Interviewer: The target is an HMG box domain-containing protein from Diversispora epigaea, possibly just one domain: MNSFDTLLANINRNNIHPPPEIEEVLNFFNSKKPMRDYNRCHTYKIFRYSVAKECKRIGEFNAILIGRTTNHLWNTSTSQEKAEYFNLAQRLYKKNKIYPTRRSSERKSITTVI

The starting antibody Fv is: VH: QVQLVQSGAEVKKPGSSVKVSCKASGGSISKFLISWVRQAPGQGLEWMGWIFDRGNTANYAQKFQGRVIITADESSNTAYMELNSLKSEDTAVYYCAKDGSDEELKLFFGDLEGFDIWGQGTMVTVSS VL: DIVLTQTPLSLPVSLGDQASISCRSSQSLLNKGGDIDLHWYLQKPGQSPKLLIYKVSDRASGVPDRFSGSGSGTDFTLKISRVEAEDLGVYFCSQADEDGIITFGAGTKLELK

Co-folded model of the target and the binder:
Amino acid sequence: MNSFDTLLANINRNNIHPPPEIEEVLNFFNSKKPMRDYNRCHTYKIFRYSVAKECKRIGEFNAILIGRTTNHLWNTSTSQEKAEYFNLAQRLYKKNKIYPTRRSSERKSITTVI
Amino acid sequence: QVQLVQSGAEVKKPGSSVKVSCKASGGSISKFLISWVRQAPGQGLEWMGWIFDRGNTANYAQKFQGRVIITADESSNTAYMELNSLKSEDTAVYYCAKDGSDEELKLFFGDLEGFDIWGQGTMVTVSS
Amino acid sequence: DIVLTQTPLSLPVSLGDQASISCRSSQSLLNKGGDIDLHWYLQKPGQSPKLLIYKVSDRASGVPDRFSGSGSGTDFTLKISRVEAEDLGVYFCSQADEDGIITFGAGTKLELK
């Protein structure tokens, strides 16, 4: 069994769905670099945060493997599960638009790519 | 202050191997993503691969797959690049360089922010 | 692998000129997280490369504000508003893809006329 299959077998989906509370996500991103552009907290990043947090719990720290796992778990999520993550991303975006400074280099075509 | 200090210049024969060291100070090598980049005389920069010891991962440019081995040793705070089956075209300055992104951003997102700290370079000359 | 094409390969200038260097990628550099991992370096003669700009437009620590980066998609630009003698050397762009594969442009030599 390769490392991708081993990681998938150990993941507890209940730690990924439902999404984390909005304050948890804000605290994580603000603690790493001052948030100059909250638009960078779109659906993919929030979902990947949840997957990476579960991978870290298992003891897996390989970012490439986590990225592959994120893509797989997203593609196998239900429409309702995806909608919950999209809703969280929208709430983060709306909250950030009122208060934080927007980066001038933010890409015009911010989209959900998963 | 993070610094990277590399081993001294080497002269090698074709078919042999070289192992260049890159000692870190001002932080733990295991928390850094360390890349190896080479530059042949009068030429541009060529990425060879990287190691992220904390992330338990290494990655190699396709051109060097099977010839390059990149490792890190936390106890000596040193990263290594070994290049096997040397040819004359491997004559170059070899640099180690650290990615500038936060350790957790690398873990969570694979986020790379460019090489903010470079070693001084190691000249490797391959000649008959 | 993503190919980065820099133009021009040589850029003769007088001190005080504005300089502009292009880097074009063989495919869009926009990743799934909404970031572009496109960076710029300066290598002065006899020295290691030094990071100037990361993620398209962010200046590295200690880099003067006469340096600016911009771009999107496949087309990126480094600008120097007033060239000084210390700015002479070779400029490289680089990118990291979503698998962590890194490539460099061929370089642009900024030199006096």
């Amino acid at each position: 069994m390769n490392s991708f299959d081993t990681l998938l077998a150990n993941i507890n989906r209940n730690n990924i769905h439902p999404p984390p509370e909005i304050e948890e996500v804000l605290n994580f991103f603000n603690s790493k670099k001052p948030m100059r552009d909250y638009n960078r907290c779109h659906t993919y990043k929030i979902f990947r945060y949840s997957v990476a947090k579960e991978c870290k719990r298992i003891g897996e720290f390989n970012a490439i493997l986590i990225g592959r796992t994120t893509n797989h778990l997203w593609n196998t999520s239900t429409s309702q599960e995806k909608a919950e993550y999209f809703n969280l991303a929208q709430r983060l975006y709306k909250k950030n638009k009122i208060y934080p400074t927007r980066r001038s280099s933010e890409r015009k075509s911010i989209t959900t790519v998963i | 202050q993070v610094q990277l200090v590399q081993s001294g210049a080497e002269v090698k024969k074709p078919g042999s191997s070289v192992k260049v060291s890159c000692k870190a100070s001002g932080g733990s090598i295991s928390k850094f993503l360390i890349s190896w980049v080479r530059q042949a005389p009068g030429q541009g920069l060529e990425w060879m691969g990287w190691i992220f010891d904390r992330g338990n991962t290494a990655n190699y440019a396709q051109k060097f797959q099977g010839r390059v081995i990149i490792t890190a040793d936390e106890s000596s705070n040193t990263a290594y690049m070994e290049l096997n089956s040397l040819k004359s075209e491997d004559t170059a300055v070899y640099y180690c360089a650290k990615d500038g992104s936060d350790e957790e951003l690398k873990l969570f997102f694979g986020d790379l922010e460019g090489f903010d700290i470079w070693g001084q370079g190691t000249m490797v000359t391959v000649s008959s | 692998d993503i190919v980065l094409t820099q133009t021009p390969l040589s850029l003769p200038v007088s001190l005080g000129d504005q300089a502009s260097i292009s880097c074009r990628s063989s495919q869009s550099l926009l990743n799934k997280g909404g970031d572009i991992d496109l960076h710029w370096y300066l290598q002065k003669p006899g020295q290691s490369p030094k990071l100037l700009i990361y993620k398209v437009s962010d200046r590295a620590s200690g880099v003067p504000d006469r340096f600016s980066g911009s771009g999107s998609g496949t087309d990126f630009t480094l600008k120097i508003s007033r060239v000084e003698a210390e700015d002479l050397g070779v400029y490289f762009c680089s990118q990291a893809d979503e698998d962590g594969i890194i490539t460099f442009g061929a370089g642009t030599k900024l030199e006096l006329k």

How does it sit?

Designer: All structures and binding outcomes here are computed, not measured. Numbering is sequential along each chain; HC and LC mark the antibody's heavy and light chains, and unprefixed residues are the target's.

CDR-H3 makes most of the contacts. HC F108 and HC F109 lie against a helical face that includes F28, F29 and Y49, while HC E104 pairs with K32 and K56. CDR-H2 rests on N62 and I64, and light-chain aspartates reach K45 and R36.

Interviewer: In CDR-L1, LC K32 lies against Y44 and has a backbone hydrogen bond with H42. After LC K32R, does predicted binding go down?

Designer: No, it stays about level. Arginine keeps Y44 and trades the H42 bond for one to N71, probably an even exchange. The start remains the reference, the best design so far.

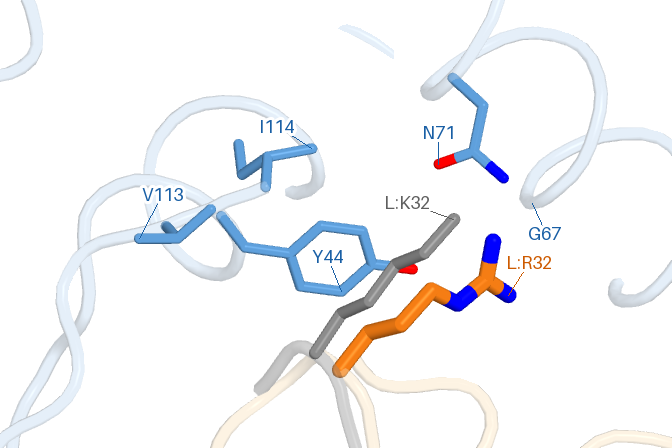
LC K32R near target Y44 and N71, with the old side chain gray, the new one orange and target residues blue. Throughout, dashed lines are the polar contacts of just the one model drawn; the text follows the consensus of the predictions, so the two can differ.

Interviewer: HC T57, in CDR-H2, rests on N62. Does HC T57V improve predicted affinity?

Designer: No, it is steady, so the swap is left behind. The pose shifts, but the similarly shaped valine still meets N62, suggesting the hydroxyl matters little.

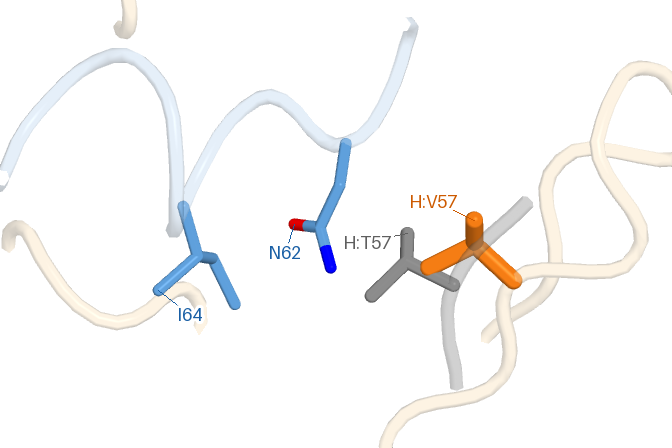
HC T57V with target N62 and I64.

Interviewer: LC G33, in CDR-L1, only grazes R40, H42, Y44 and K45. True or false: LC G33V is predicted to outperform the reference.

Designer: True, and it becomes the reference. Valine settles against Y44 and K45, plausibly covering the ring and the lysine's hydrocarbon stem. The pose also moves, with HC L105 replacing HC F109 against F28.

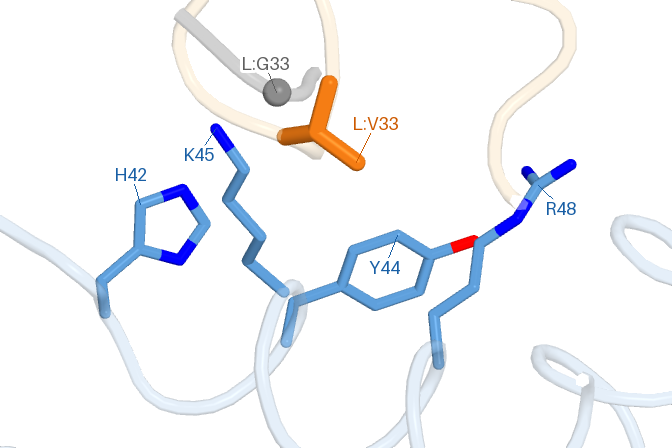
LC G33V with target H42, Y44, K45 and R48.

Interviewer: HC T57 still touches N62, and LC K32 touches H42 and Y44. Would HC T57V plus LC K32R count as affinity-maturing in the model?

Designer: No, predicted affinity erodes sharply, and no reliable pose emerges. Each swap was neutral alone, before LC V33 arrived. The contacts don't explain the difference, but neutral swaps cannot be assumed to combine safely.

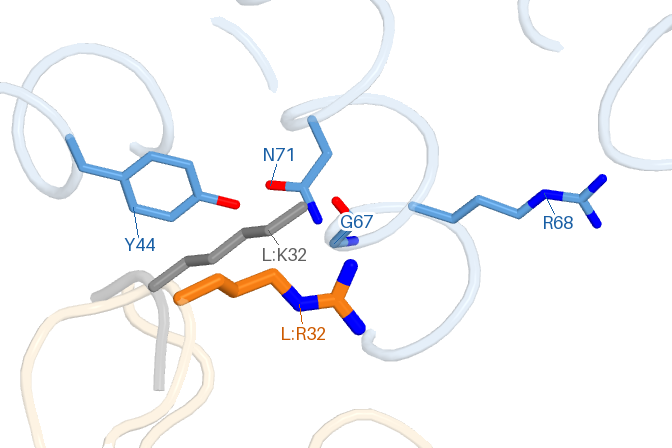
LC K32R with target Y44, G67, R68 and N71.

Interviewer: In CDR-H3, HC G100 has no consistent contact. HC F108 touches F28, Y49, A52, K53 and K56, with a backbone hydrogen bond to R48. After HC G100D and HC F108W, does predicted binding fall?

Designer: Yes, steeply, and the antibody cannot be placed with confidence. Tryptophan may be too large there, or aspartate may disturb the loop; this trial cannot separate them.

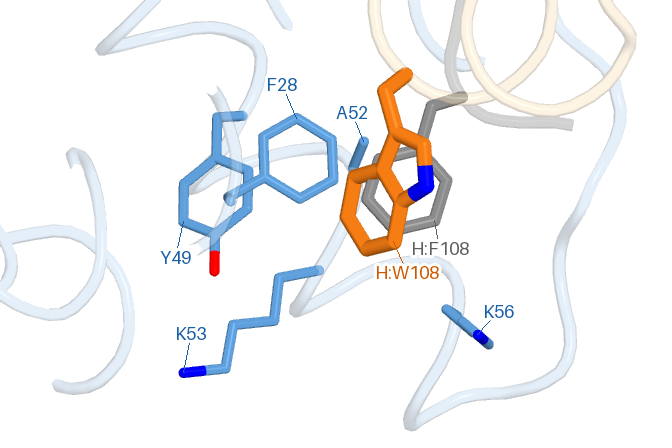
HC F108W with target F28, Y49, A52, K53 and K56.

Interviewer: HC E104 touches F28 and pairs with K32 and K56; HC E113, also in CDR-H3, pairs with K33. Do HC E104H and HC E113G improve predicted affinity?

Designer: No, it drops heavily, again without a trustworthy pose. Removing two acids from beside these lysines is a likely cause, though each swap's share is unknown.

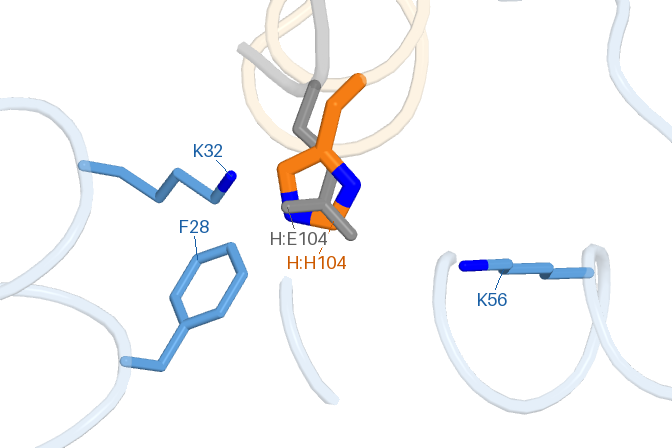
HC E104H with target F28, K32 and K56.

Interviewer: HC E113 still pairs with K33, while LC D58, in CDR-L2, now has no stable contact. True or false: HC E113V with LC D58Q is predicted to beat the reference.

Designer: False, it is expected to underperform. In a shifted pose, valine just brushes R36 and glutamine finds no regular partner. The lost K33 salt bridge is a suspect, but two acids go at once.

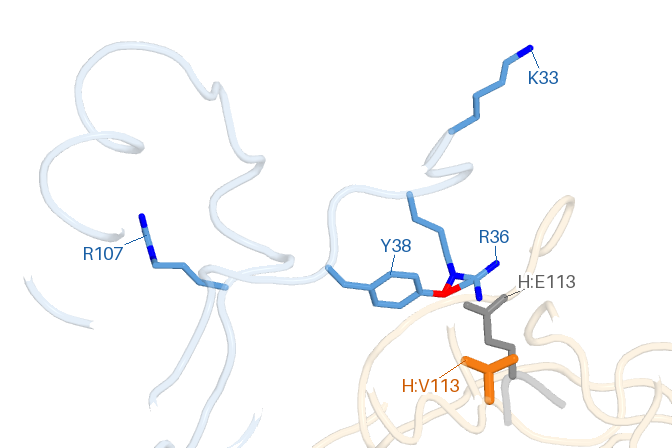
HC E113V with target K33, R36, Y38 and R107.

Interviewer: HC K106, in CDR-H3, hardly reaches A63. Would HC K106I be a predicted affinity-maturing swap?

Designer: Yes, modelled affinity rises, making this the reference. Isoleucine is just as remote from A63, but the pose adjusts and HC F109 regains F28. The benefit may be indirect, through loop shape or less positive charge near a basic surface.

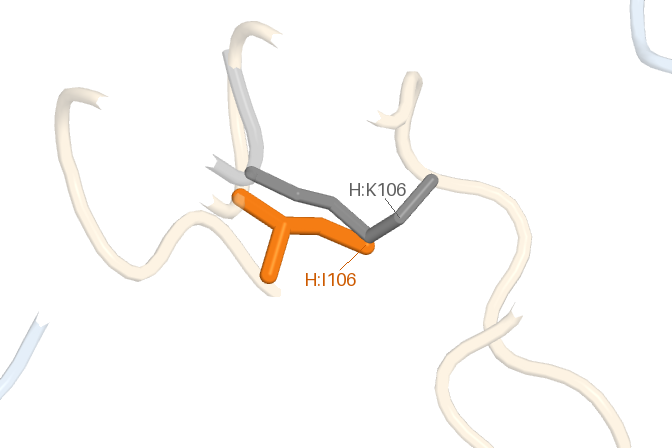
HC K106I, with no target residue close enough to draw.

Interviewer: LC G34, in CDR-L1, skims C41. After LC G34P, does predicted binding go down?

Designer: Yes, a long way. Proline meets K45, but the pose moves: LC K32 loses Y44, and LC V33 loses Y44 and K45. Its ring probably restricts the backbone in a way that displaces these neighbours.

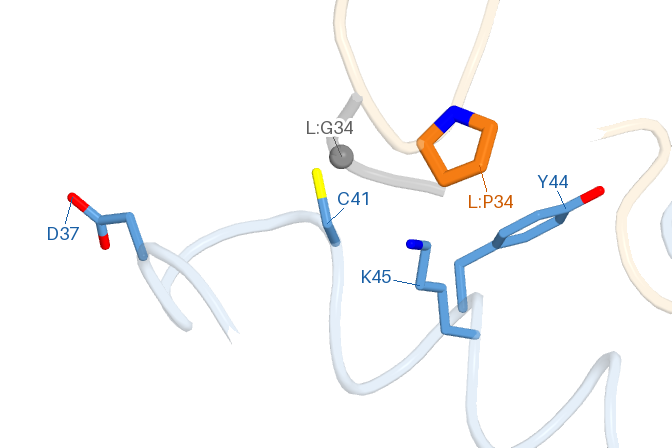
LC G34P with target D37, C41, Y44 and K45.

Interviewer: HC E113 lies against K33 and forms a salt bridge with it. Does HC E113L alone improve predicted affinity?

Designer: No, it drops. The pose shifts and leucine holds no lasting contact. This isolates the position and suggests that the negative charge matters, consistent with the glycine and valine trials.

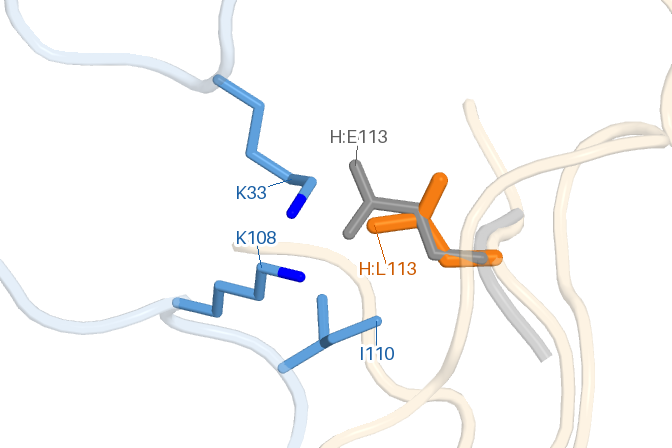
HC E113L with target K33, K108 and I110.

Interviewer: HC G110, in CDR-H3, lightly touches R48 and A63, and LC V33 sits on Y44 and K45. True or false: HC G110L with the reversion LC V33G is predicted to outperform the reference.

Designer: True, and both swaps carry forward. Leucine nestles against A63, while the restored glycine only skims Y44 and K45. HC T57 also gains I64, and LC K32 hydrogen-bonds to N71. The new nonpolar contact may help, but neither swap can take sole credit.

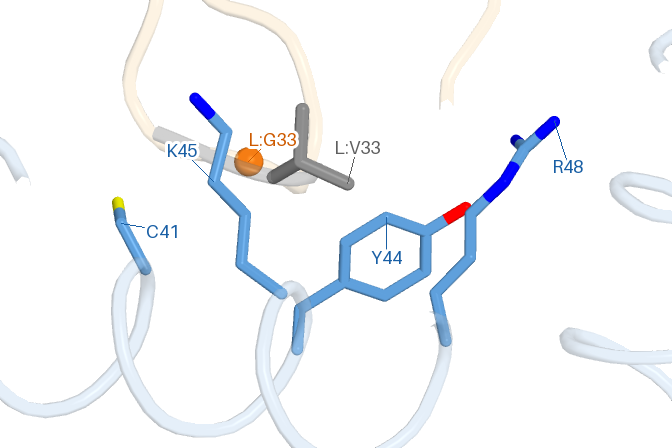
LC V33G with target C41, Y44, K45 and R48.

Interviewer: With HC L110 against A63, would HC L110Y mature affinity in the model?

Designer: No, predicted affinity erodes badly. Tyrosine makes only glancing contact with R48 and A63, the pose shifts, and HC D102 loses a salt bridge to K32. The large, rigid ring probably fits less well than leucine.

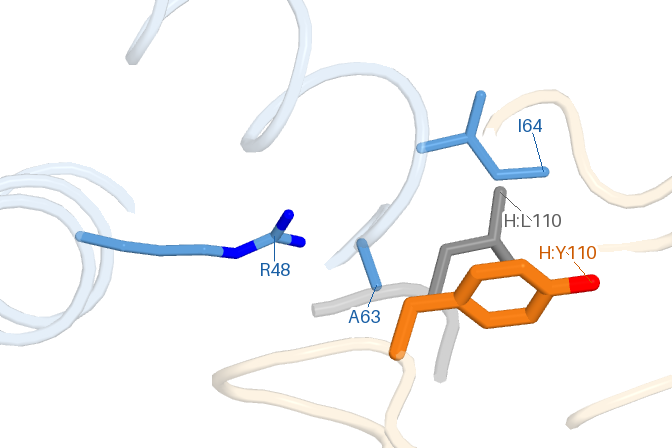
HC L110Y with target R48, A63 and I64.

Interviewer: HC T57 now touches N62 and I64. After HC T57N, does predicted binding go down?

Designer: No, it stays about level, and the reference stands. In a shifted pose, asparagine hydrogen-bonds to N62 but gives up I64, perhaps a balanced trade. As with valine alone, the position seems tolerant.

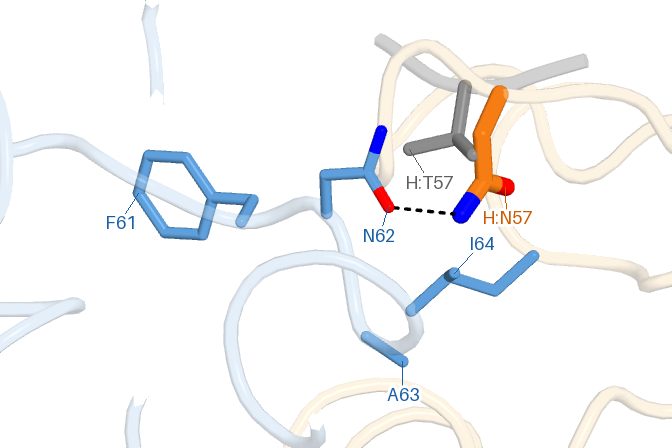
HC T57N with target F61, N62, A63 and I64.

Interviewer: LC G34 is now in faint contact with Y38 and C41. Does LC G34L improve predicted affinity?

Designer: No, it holds steady and the swap isn't kept. Leucine gains H42 while LC D35 loses its K45 salt bridge, which may cancel out. Proline's problem therefore looks more like backbone restriction than bulk.

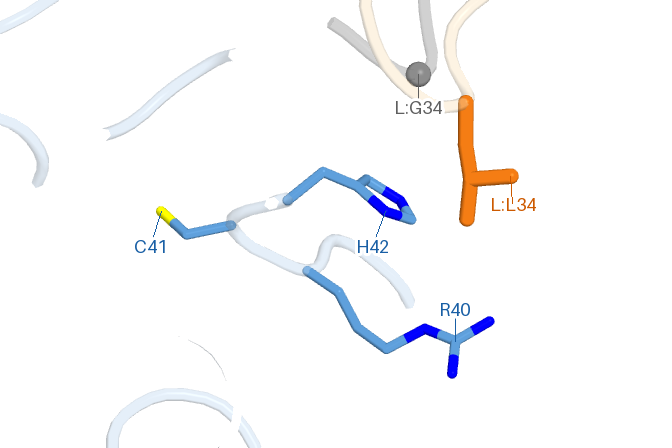
LC G34L with target R40, C41 and H42.

Interviewer: HC R54, in CDR-H2, sits near the like-charged K56, and HC L107, in CDR-H3, leans on F61. True or false: HC R54G with HC L107P is predicted to beat the reference.

Designer: False, it is expected to fall far short. The like-charge pairing disappears, but proline only grazes F61, and two salt bridges break: HC D102 with K32 and HC E104 with K56. Proline may distort CDR-H3, though neither swap is isolated.

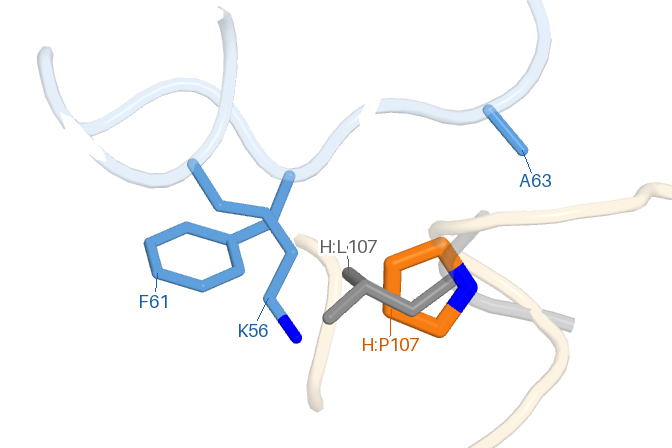
HC L107P with target K56, F61 and A63.

Interviewer: HC E104 pairs with K32 and K56, and HC F109 spans F28, F29, K45, R48 and Y49. Would HC E104Y with HC F109V be predicted to mature affinity?

Designer: No, modelled affinity erodes greatly. Tyrosine reaches F28 but cannot form the salt bridges, valine keeps only R48 and Y49, and HC L110 leaves A63. New CDR-H2 hydrogen bonds to N62 and A63 apparently don't compensate. Either swap, or both, could be responsible.

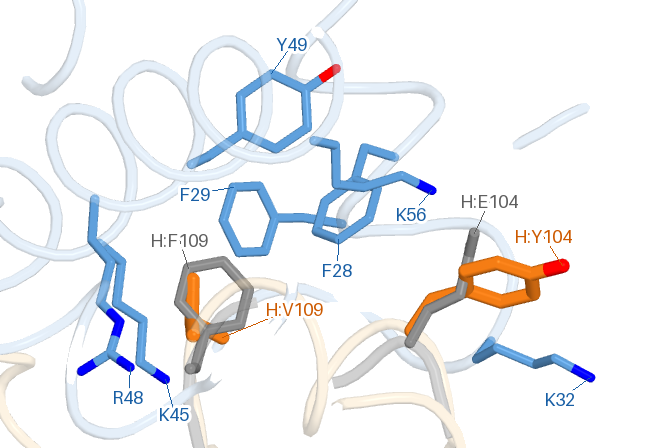
HC F109V and HC E104Y with target F28, F29, K32, K45, R48, Y49 and K56.

Interviewer: Which design comes out best overall?

Designer: The start plus HC K106I and HC G110L, with LC G33 restored. It is predicted to bind far better than the start, with a confidently modelled interface. Its sequence is: VH: QVQLVQSGAEVKKPGSSVKVSCKASGGSISKFLISWVRQAPGQGLEWMGWIFDRGNTANYAQKFQGRVIITADESSNTAYMELNSLKSEDTAVYYCAKDGSDEELILFFLDLEGFDIWGQGTMVTVSS VL: DIVLTQTPLSLPVSLGDQASISCRSSQSLLNKGGDIDLHWYLQKPGQSPKLLIYKVSDRASGVPDRFSGSGSGTDFTLKISRVEAEDLGVYFCSQADEDGIITFGAGTKLELK

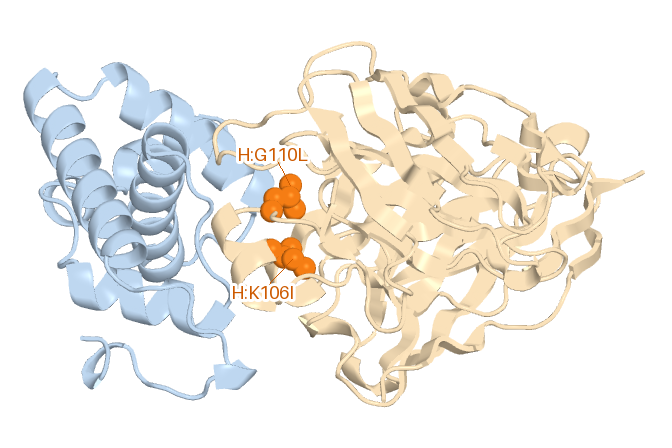
The whole final complex, with the target pale blue, the antibody pale orange and side chains differing from the start as orange spheres.

Interviewer: What does this target want from a binder?

Designer: The predictions favor a hydrophobic CDR-H3 flanked by acids. HC F108 and HC F109 cover the face around F28 and Y49, HC L107 meets F61, and HC L110 meets A63. Isoleucine is preferred to lysine at HC 106, despite little direct contact. HC D102, HC E104, HC D111 and HC E113 pair with the lysines K32, K33, K45 and K56, while LC D35 and LC D58 reach R36.

The modelled edges are more forgiving: HC 57 accepts valine or asparagine, LC 32 arginine and LC 34 leucine, each singly and without gain. The predictions argue against proline at LC 34, tyrosine at HC 110 and nonpolar replacements for HC E113. They also favor keeping HC E104, HC L107 and both phenylalanines, though that evidence comes only from paired swaps.